Tuning a minibinder against a Csu type fimbrial protein

The target, a Csu type fimbrial protein from Collimonas (possibly one domain of it): MKYTPGYLSNAGVMAFATVAATALAASDKAAVKASVAANCTIVVVGELNFGALDQSSNESTATGSVFYWCTKGTPYTITLDNGENYDAGSAKRQMKQLGGPGLLPYQLSIDKESGIGNGLPVNARAVLSGTIFGHDIRSSVAADYVDNVTVTIEP

The starting 64-residue binder: DENYVEFEFEYTNEDGTETERFTMRIPYDKPDGEITEEEMREYEREARRKMREVVRELREEERQ

A model of the two together, with the target as the first chain:
């Protein structure tokens, strides 16, 4: 009499049912969210410098550049205040004598008052233009004159 | 709009006939003047980067 030891399970023969594991891919989506606010930023403001005024001239002119950007597609406006020495009676901007009471009327304008933002990296440029008329130059005392004008860019 | 670091730059055009002076204001959120030296160096680096782009744009317009 002969019996097979548990090694029958020698069966390795090991002939046994196997389950083939099927690899199943799983996928789903992660939400990714962000927002961009409408905004405008002034990068630099160039000084308007008339330099030494020539009393024999009909007028003196100067320019100053404003470099800025607004978020892409954002409508904006540009405004100038009246400066620090505005004369309501004549409706004129004026520069003020350093260390004295003298005033020097001038004109100031900007080449654009609105636009649509282009975003970075390229700045937009606006140009301020100033004029001092010769009659006002000749009426002024010899001195240095200054004013400050606020430029505002609003989306 | 009240607290800022201010930088001044000068640009002279290629033929040396015109010089424009620029002011840059970089706002910050520390109203008590607590800007460290390292923070000031960071603002200066930022200002110089922005000014290099402005200079590039000025030169581009001069070539037109």
């Amino acid at each position: 009499m002969k019996y097979t030891p548990g090694y029958l399970s020698n069966a390795g023969v090991m002939a046994f049912a196997t389950v083939a594991a099927t690899a199943l891919a799983a996928s789903d989506k992660a939400a990714v969210k962000a927002s961009v606010a409408a905004n405008c930023t002034i990068v630099v403001v160039g000084e308007l410098n008339f330099g030494a005024l020539d009393q024999s001239s009909n007028e003196s002119t100067a320019t100053g550049s404003v470099f800025y950007w607004c978020t892409k597609g954002t409508p904006y406006t540009i405004t100038l205040d009246n400066g620090e020495n505005y004369d309501a009676g004549s409706a004129k901007r004026q520069m003020k004598q350093l260390g004295g009471p003298g005033l020097l009327p001038y004109q100031l304008s900007i080449d654009k008052e609105s636009g649509i933002g282009n975003g970075l990296p390229v700045n937009a440029r606006a140009v301020l233009s100033g004029t001092i008329f010769g009659h006002d130059i000749r009426s002024s005392v010899a001195a240095d004159y200054v004013d400050n004008v606020t430029v505002t860019i609003e989306p | 709009d009240e607290n800022y670091v201010e930088f001044e730059f000068e640009y002279t055009n290629e033929d040396g006939t015109e010089t424009e002076r620029f002011t840059m204001r970089i706002p910050y959120d520390k109203p008590d003047g607590e800007i460290t030296e390292e923070e000031m160096r960071e603002y200066e680096r930022e200002a110089r980067r922005k000014m290099r782009e402005v200079v590039r744009e000025l030169r581009e317009e001069e070539r037109q």

The site comprises target strand residues V43 to G46, T63 to F67 and N123 to R125, plus loop residues E47, P121 and V122. The binder's second strand pairs with target V45 and E47 through backbone hydrogen bonds, while its helix lies against target V44, F67, N123 and R125. All structures and binding effects here are computed, not measured. Mutations are always in the binder, and each trial builds on the current lead, initially the starting design.

Trial 1. How does E2Q/I26L alter the way the binder recognises the target? Result: Predicted recognition is about the same. Neither loop position 2 nor strand position 26 holds a steady target contact before or after, which probably explains the indifference. The lead stays.

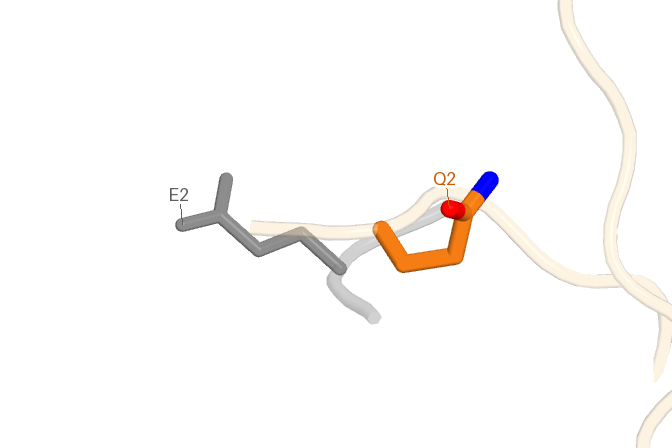
E2Q, with no target residue close enough to draw; close-ups show old side chains in gray, new ones in orange and target residues in blue. Each close-up shows one of several predicted models, with close polar atoms joined by dashes; the discussion ignores those that don't recur across predictions.

Trial 2. Claim: the T23V/L58D variant is a better binder than the current lead. Agree or disagree? Result: Disagree; it is predicted to bind far worse, with no reliable placement, and is dropped. Binder T23 pairs with target V45 through its backbone, which valine could also do. Helix residue L58 rests on target F67, so a charge beside that ring is the likelier, though untested, culprit.

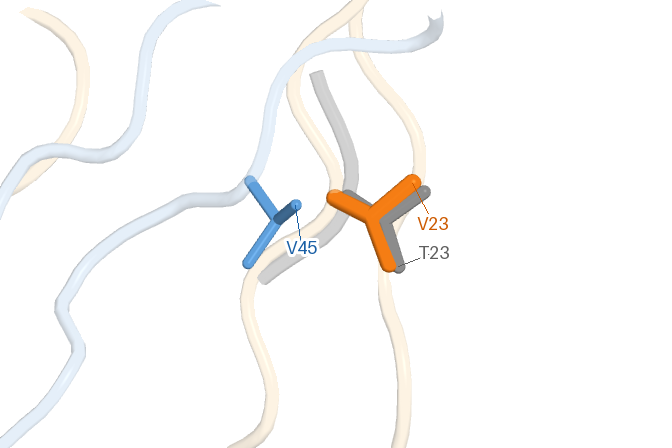
T23V near target V45, with the variant laid onto the earlier design's pose.

Trial 3. True or false: E20T/F22L would boost the binder's affinity. Result: False; predicted affinity falls sharply, and the binding mode becomes uncertain. In the lead, strand residue E20 hydrogen-bonds to target S65, and F22 covers target V44, G46, S65 and F67. The smaller replacements may not reach these partners. Neither is kept.

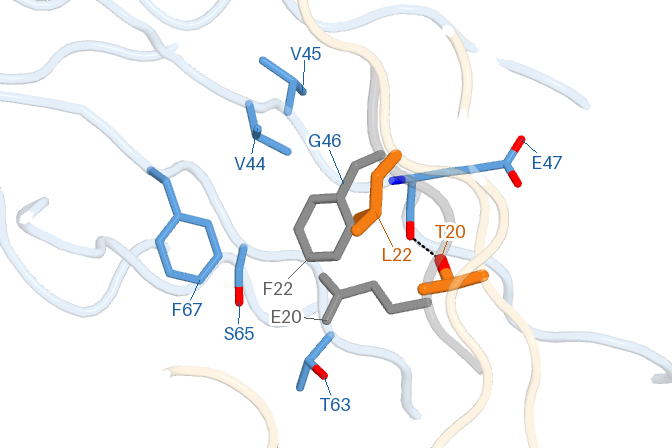
F22L and E20T with target V44 to E47, T63, S65 and F67.

Trial 4. Would K50L/E53L/L58Q make this binder worse or better at binding? Result: Far worse in the prediction, with no dependable complex. Helix residues K50 and E53 only graze the target, whereas L58 contacts target F67. A polar residue at 58 again accompanies a large loss, although the new leucines cannot be cleared. The lead stands.

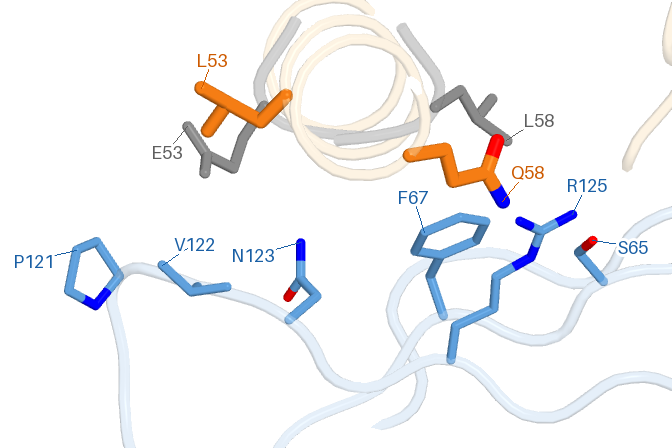
L58Q and E53L near target S65, F67, P121 to N123 and R125, with the variant laid onto the earlier pose.

Trial 5. If D15A/E20Q/K50I/E57M went into the binder, would the complex be more or less stable? Result: More stable, as modelled, and this becomes the current lead. On the helix, I50 packs against target V43, which lysine only brushed. M57 trades glutamate's hydrogen bonds to target N123 for packing across target F67, N123 and A124. Q20 gives up its predecessor's contacts and just reaches target T63; loop position 15 stays clear. Elsewhere, binder F9 meets target V44, R25 pairs with the target V43 backbone, and F22 leaves target S65. Added nonpolar burial plausibly helps, but no mutation is isolated.

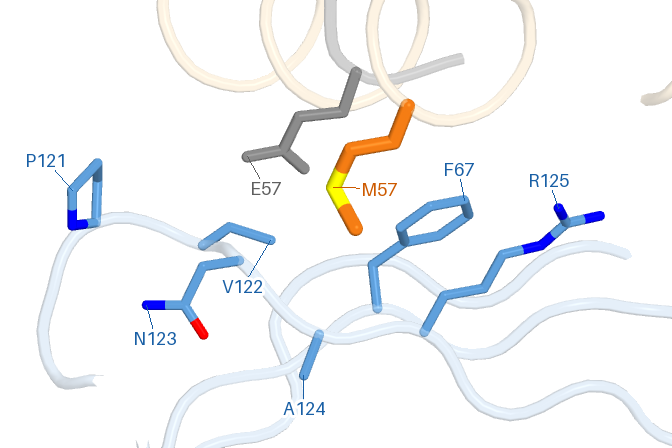
E57M with target F67 and P121 to R125.

Trial 6. Compare Q20Y/F22M/R25M/M57V with the current lead: which binds more tightly? Result: The lead, by a wide predicted margin, so it stays. The variant has no trustworthy placement. It removes the ring of binder F22 and shortens M57, both of which touch target F67, though the strand changes at 20 and 25 may also contribute.

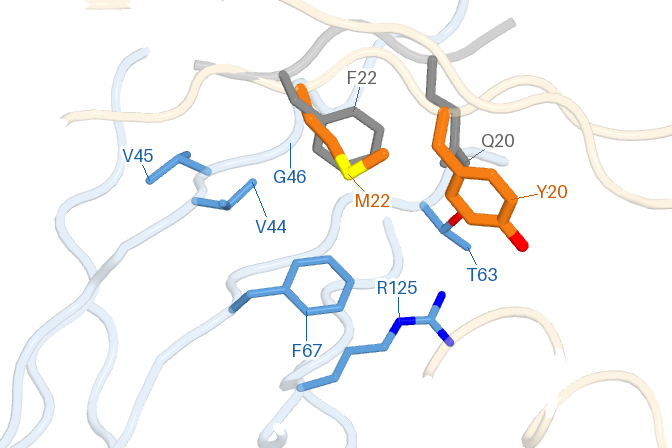
F22M and Q20Y with target V44 to G46, T63, F67 and R125.

Trial 7. How does F22Y/M24W/R25K/V54Y alter recognition? Result: Predicted recognition worsens greatly, leaving no credible pose, and the set is discarded. Binder F22, M24 and V54 all press on target V44, so enlarging them together may overcrowd it. Lysine at 25 could in principle retain the backbone pairing.

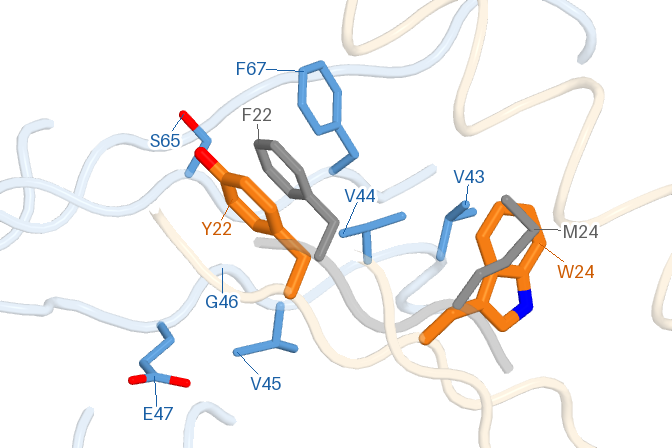
F22Y and M24W with target V43 to E47, S65 and F67.

Trial 8. Claim: M57E/E61Q is a better binder than the current lead. Agree or disagree? Result: Disagree; computed binding is far worse, with no settled arrangement. Binder E61 now only skims target R125, so lost methionine packing seems the larger cost. Yet the starting design docks with E57, so that alone may not explain the collapse. The lead remains.

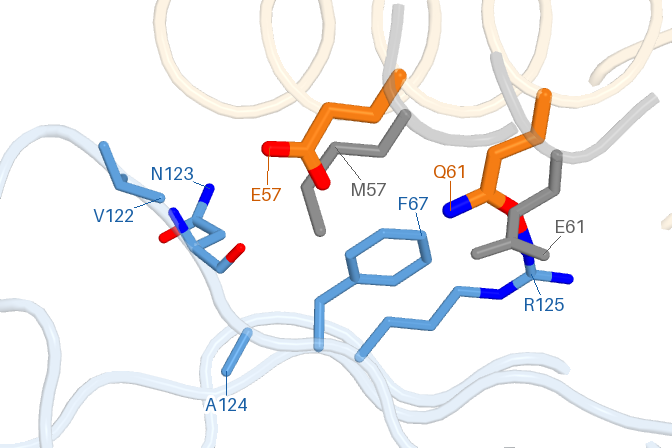
M57E and E61Q with target F67 and V122 to R125.

Trial 9. True or false: E37P/E53I would boost affinity. Result: True; predicted affinity rises, and both mutations enter the lead. Where binder E53 grazed target V122 and N123, isoleucine packs against target P121 and V122, a nonpolar loop surface suited to a hydrocarbon side chain. Helix position 37 makes no steady contact either way, although proline could help indirectly.

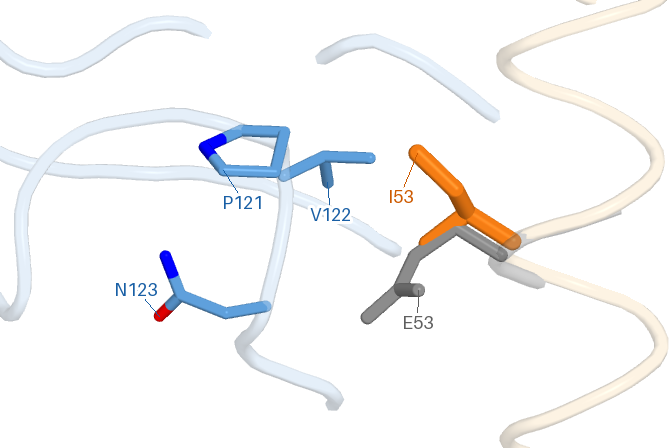
E53I with target P121, V122 and N123.

Trial 10. Would F22M/V54F make binding worse or better? Result: Far worse by prediction, with no convincing complex, so neither is adopted. Binder F22 and V54 share target V44 and F67. Moving the ring from strand to helix evidently does not preserve that fit, perhaps because 54 has little spare room.

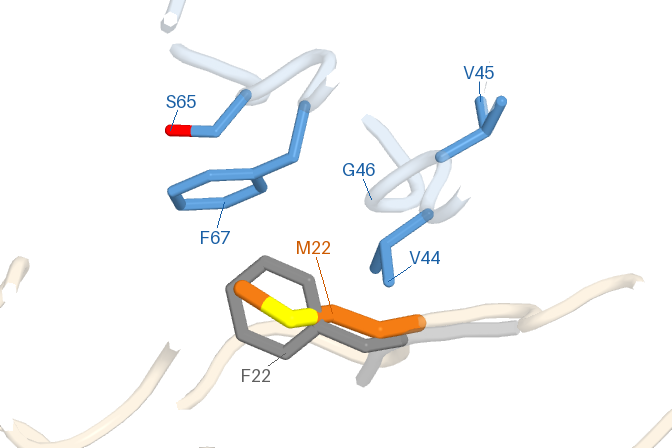
F22M with target V44 to G46, S65 and F67.

Trial 11. With F22L/Y28I/M57E, would the complex be more or less stable? Result: Much less stable, as modelled, and the lead stays. Binder L22 keeps only target V44, E57 keeps only target F67, and F9 loses target V44. Loop position 28 remains out of contact. A new salt bridge from binder R21 to target E47 apparently cannot repay the lost packing.

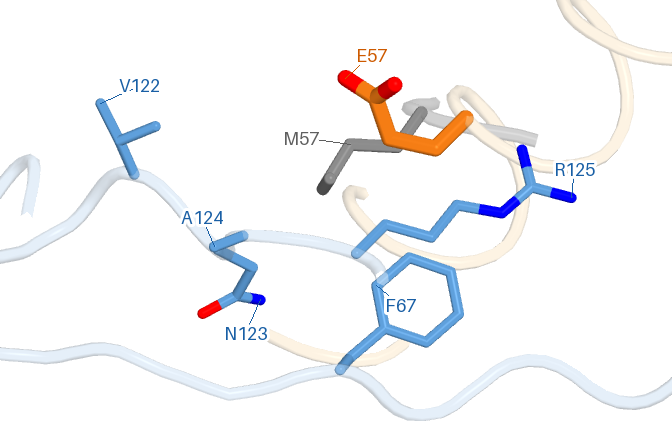
M57E with target F67 and V122 to R125.

Trial 12. Compare F22M/R25F/L58D with the current lead: which binds more tightly? Result: The lead is predicted to be far tighter and is retained; the variant cannot be placed reliably. Two binder contacts with target F67 change together, one losing its ring and the other gaining a charge. The effect of R25F, at a backbone-pairing position, cannot be separated.

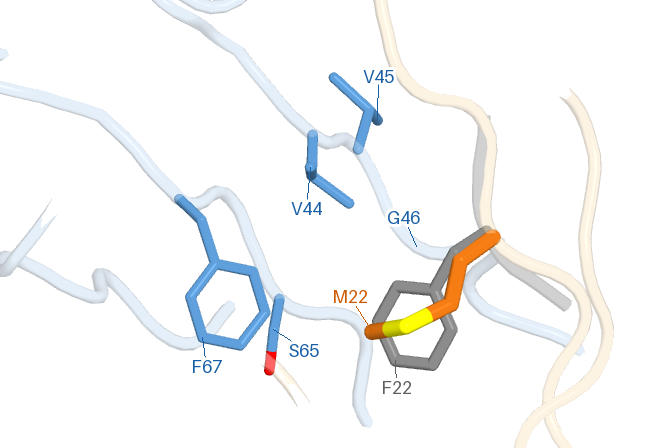
F22M near target V44 to G46, S65 and F67, with the variant laid onto the earlier pose.

Trial 13. How does Q20Y/R21Y/M24S alter recognition? Result: Predicted recognition is far poorer, and the set is dropped. Binder Y21 preserves backbone pairing with target E47, but Y20 loses the hydrogen bond that Q20 now makes to the target T63 backbone. Small, polar S24 only grazes target V43 and V44. Binder M51 gains target V44 as F9 loses it, probably too little compensation for the missing M24.

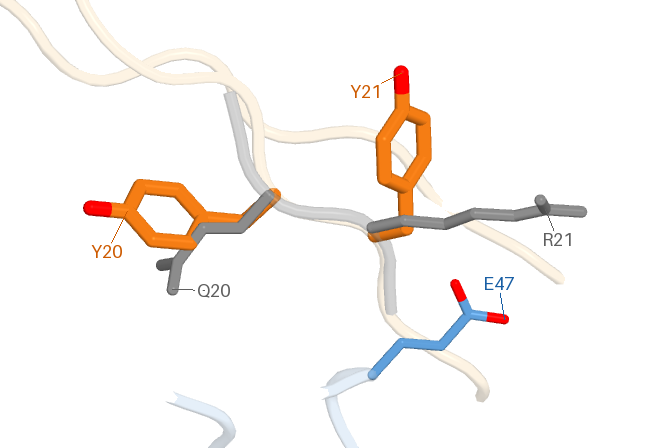
R21Y and Q20Y with target E47, the old binder laid onto the new pose.

Trial 14. Claim: E14L/Y28S/E61S is a better binder than the current lead. Agree or disagree? Result: Agree; it is predicted to bind better and becomes the lead. On the helix, S61 hydrogen-bonds to target R125, which glutamate was scarcely reaching. A short hydroxyl side chain may suit this spacing. Loop positions 14 and 28 make no steady contacts, but indirect contributions remain possible.

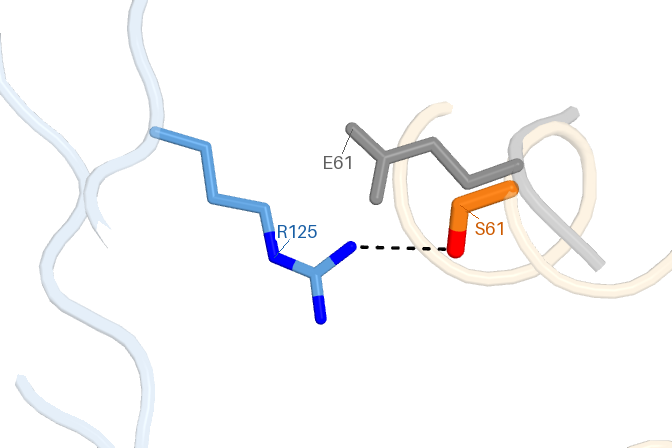
E61S with target R125.

Trial 15. True or false: A15D/R25K/M57E would boost affinity. Result: False; predicted affinity drops, and the lead stands. Binder position 15 stays clear, and K25 still pairs with target V43. E57 keeps target F67 but loses N123 and A124, while binder F22 loses target F67 and I53 loses target V122. Methionine thus appears to support neighbouring contacts too.

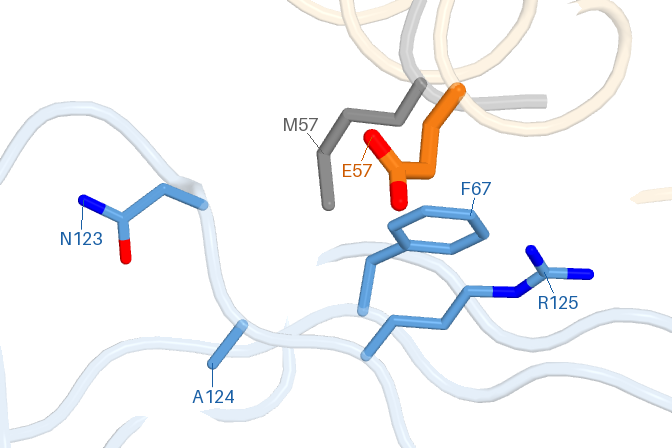
M57E with target F67, N123, A124 and R125.

Trial 16. Would F9N/F22W/R25M make binding worse or better? Result: Far worse, as computed, with no dependable pose, so none is kept. Polar asparagine replaces a first-strand ring that touches target V44, and tryptophan may be too large for the space over target G46. R25M may also contribute.

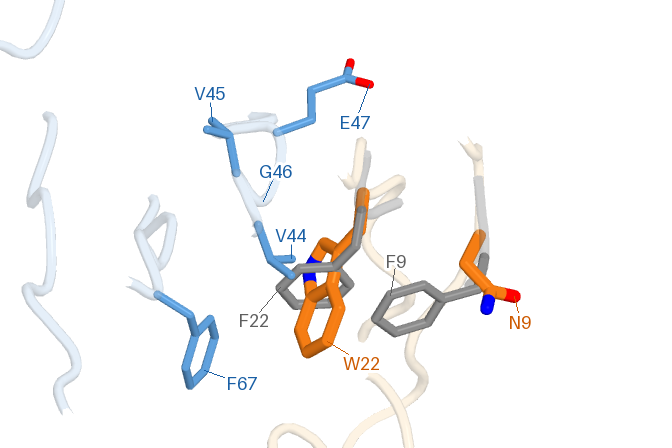
F22W and F9N with target V44 to E47 and F67.

Trial 17. With F22L/S61E, would the complex be more or less stable? Result: Less stable in the prediction, and the lead stays. Binder L22 only brushes target V44, V45 and G46. Binder M51 replaces F9 against target V44, and Q20 loses its bond to target T63. E61 forms a salt bridge with target R125, so weakened strand contacts seem the likelier cause.

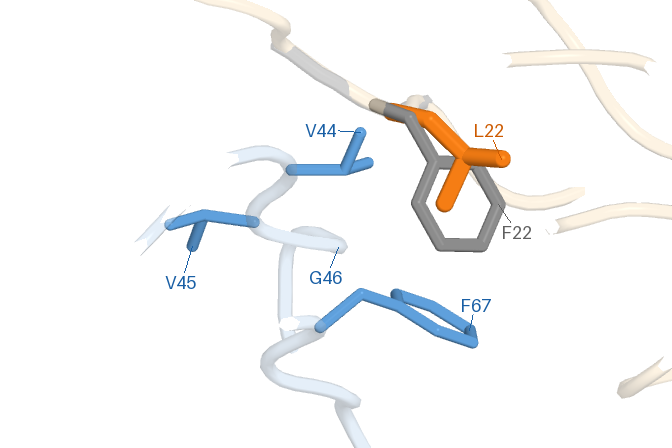
F22L with target V44 to G46 and F67.

The best design comes from trial 14 and carries E14L/D15A/E20Q/Y28S/E37P/K50I/E53I/E57M/E61S. It is predicted to bind far better than the start, with a confidently modelled interface.

Its sequence: DENYVEFEFEYTNLAGTETQRFTMRIPSDKPDGEITPEEMREYEREARRIMRIVVRMLRESERQ

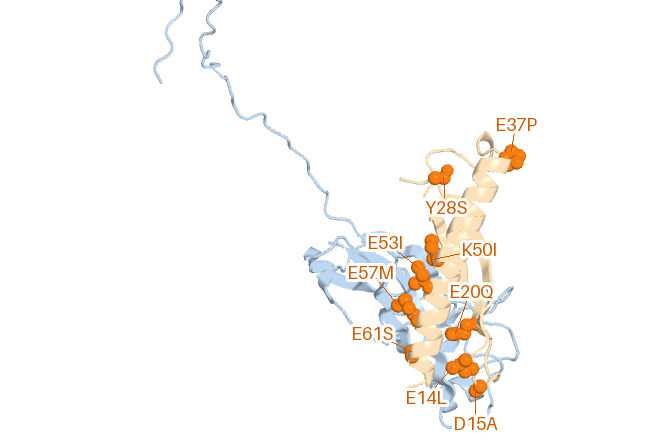
The final complex, with the target pale blue, the binder pale orange and side chains that differ from the start as orange spheres.

What does this target want? The predictions favor a paired strand surrounded by closely fitted nonpolar side chains. Binder positions 21, 23 and 25 supply backbone bonds to target E47, V45 and V43. Phenylalanine at 22 spans target V44, G46 and F67; every variant replacing it fares worse, though always with other mutations present. Binder F9, M24 and compact V54 complete the cover over target V44.

Along the helix, the predictions favor isoleucine at 50 for target V43, isoleucine at 53 for target P121 and V122, methionine at 57 for target F67, N123 and A124, and leucine at 58 for target F67. Polar contacts fit at the edges: binder Q20 with target T63, and S61 with target R125. They disfavor polar replacements at 9, 24, 57 or 58, bulky rings at 24 or 54, and giving up packing in exchange for a salt bridge.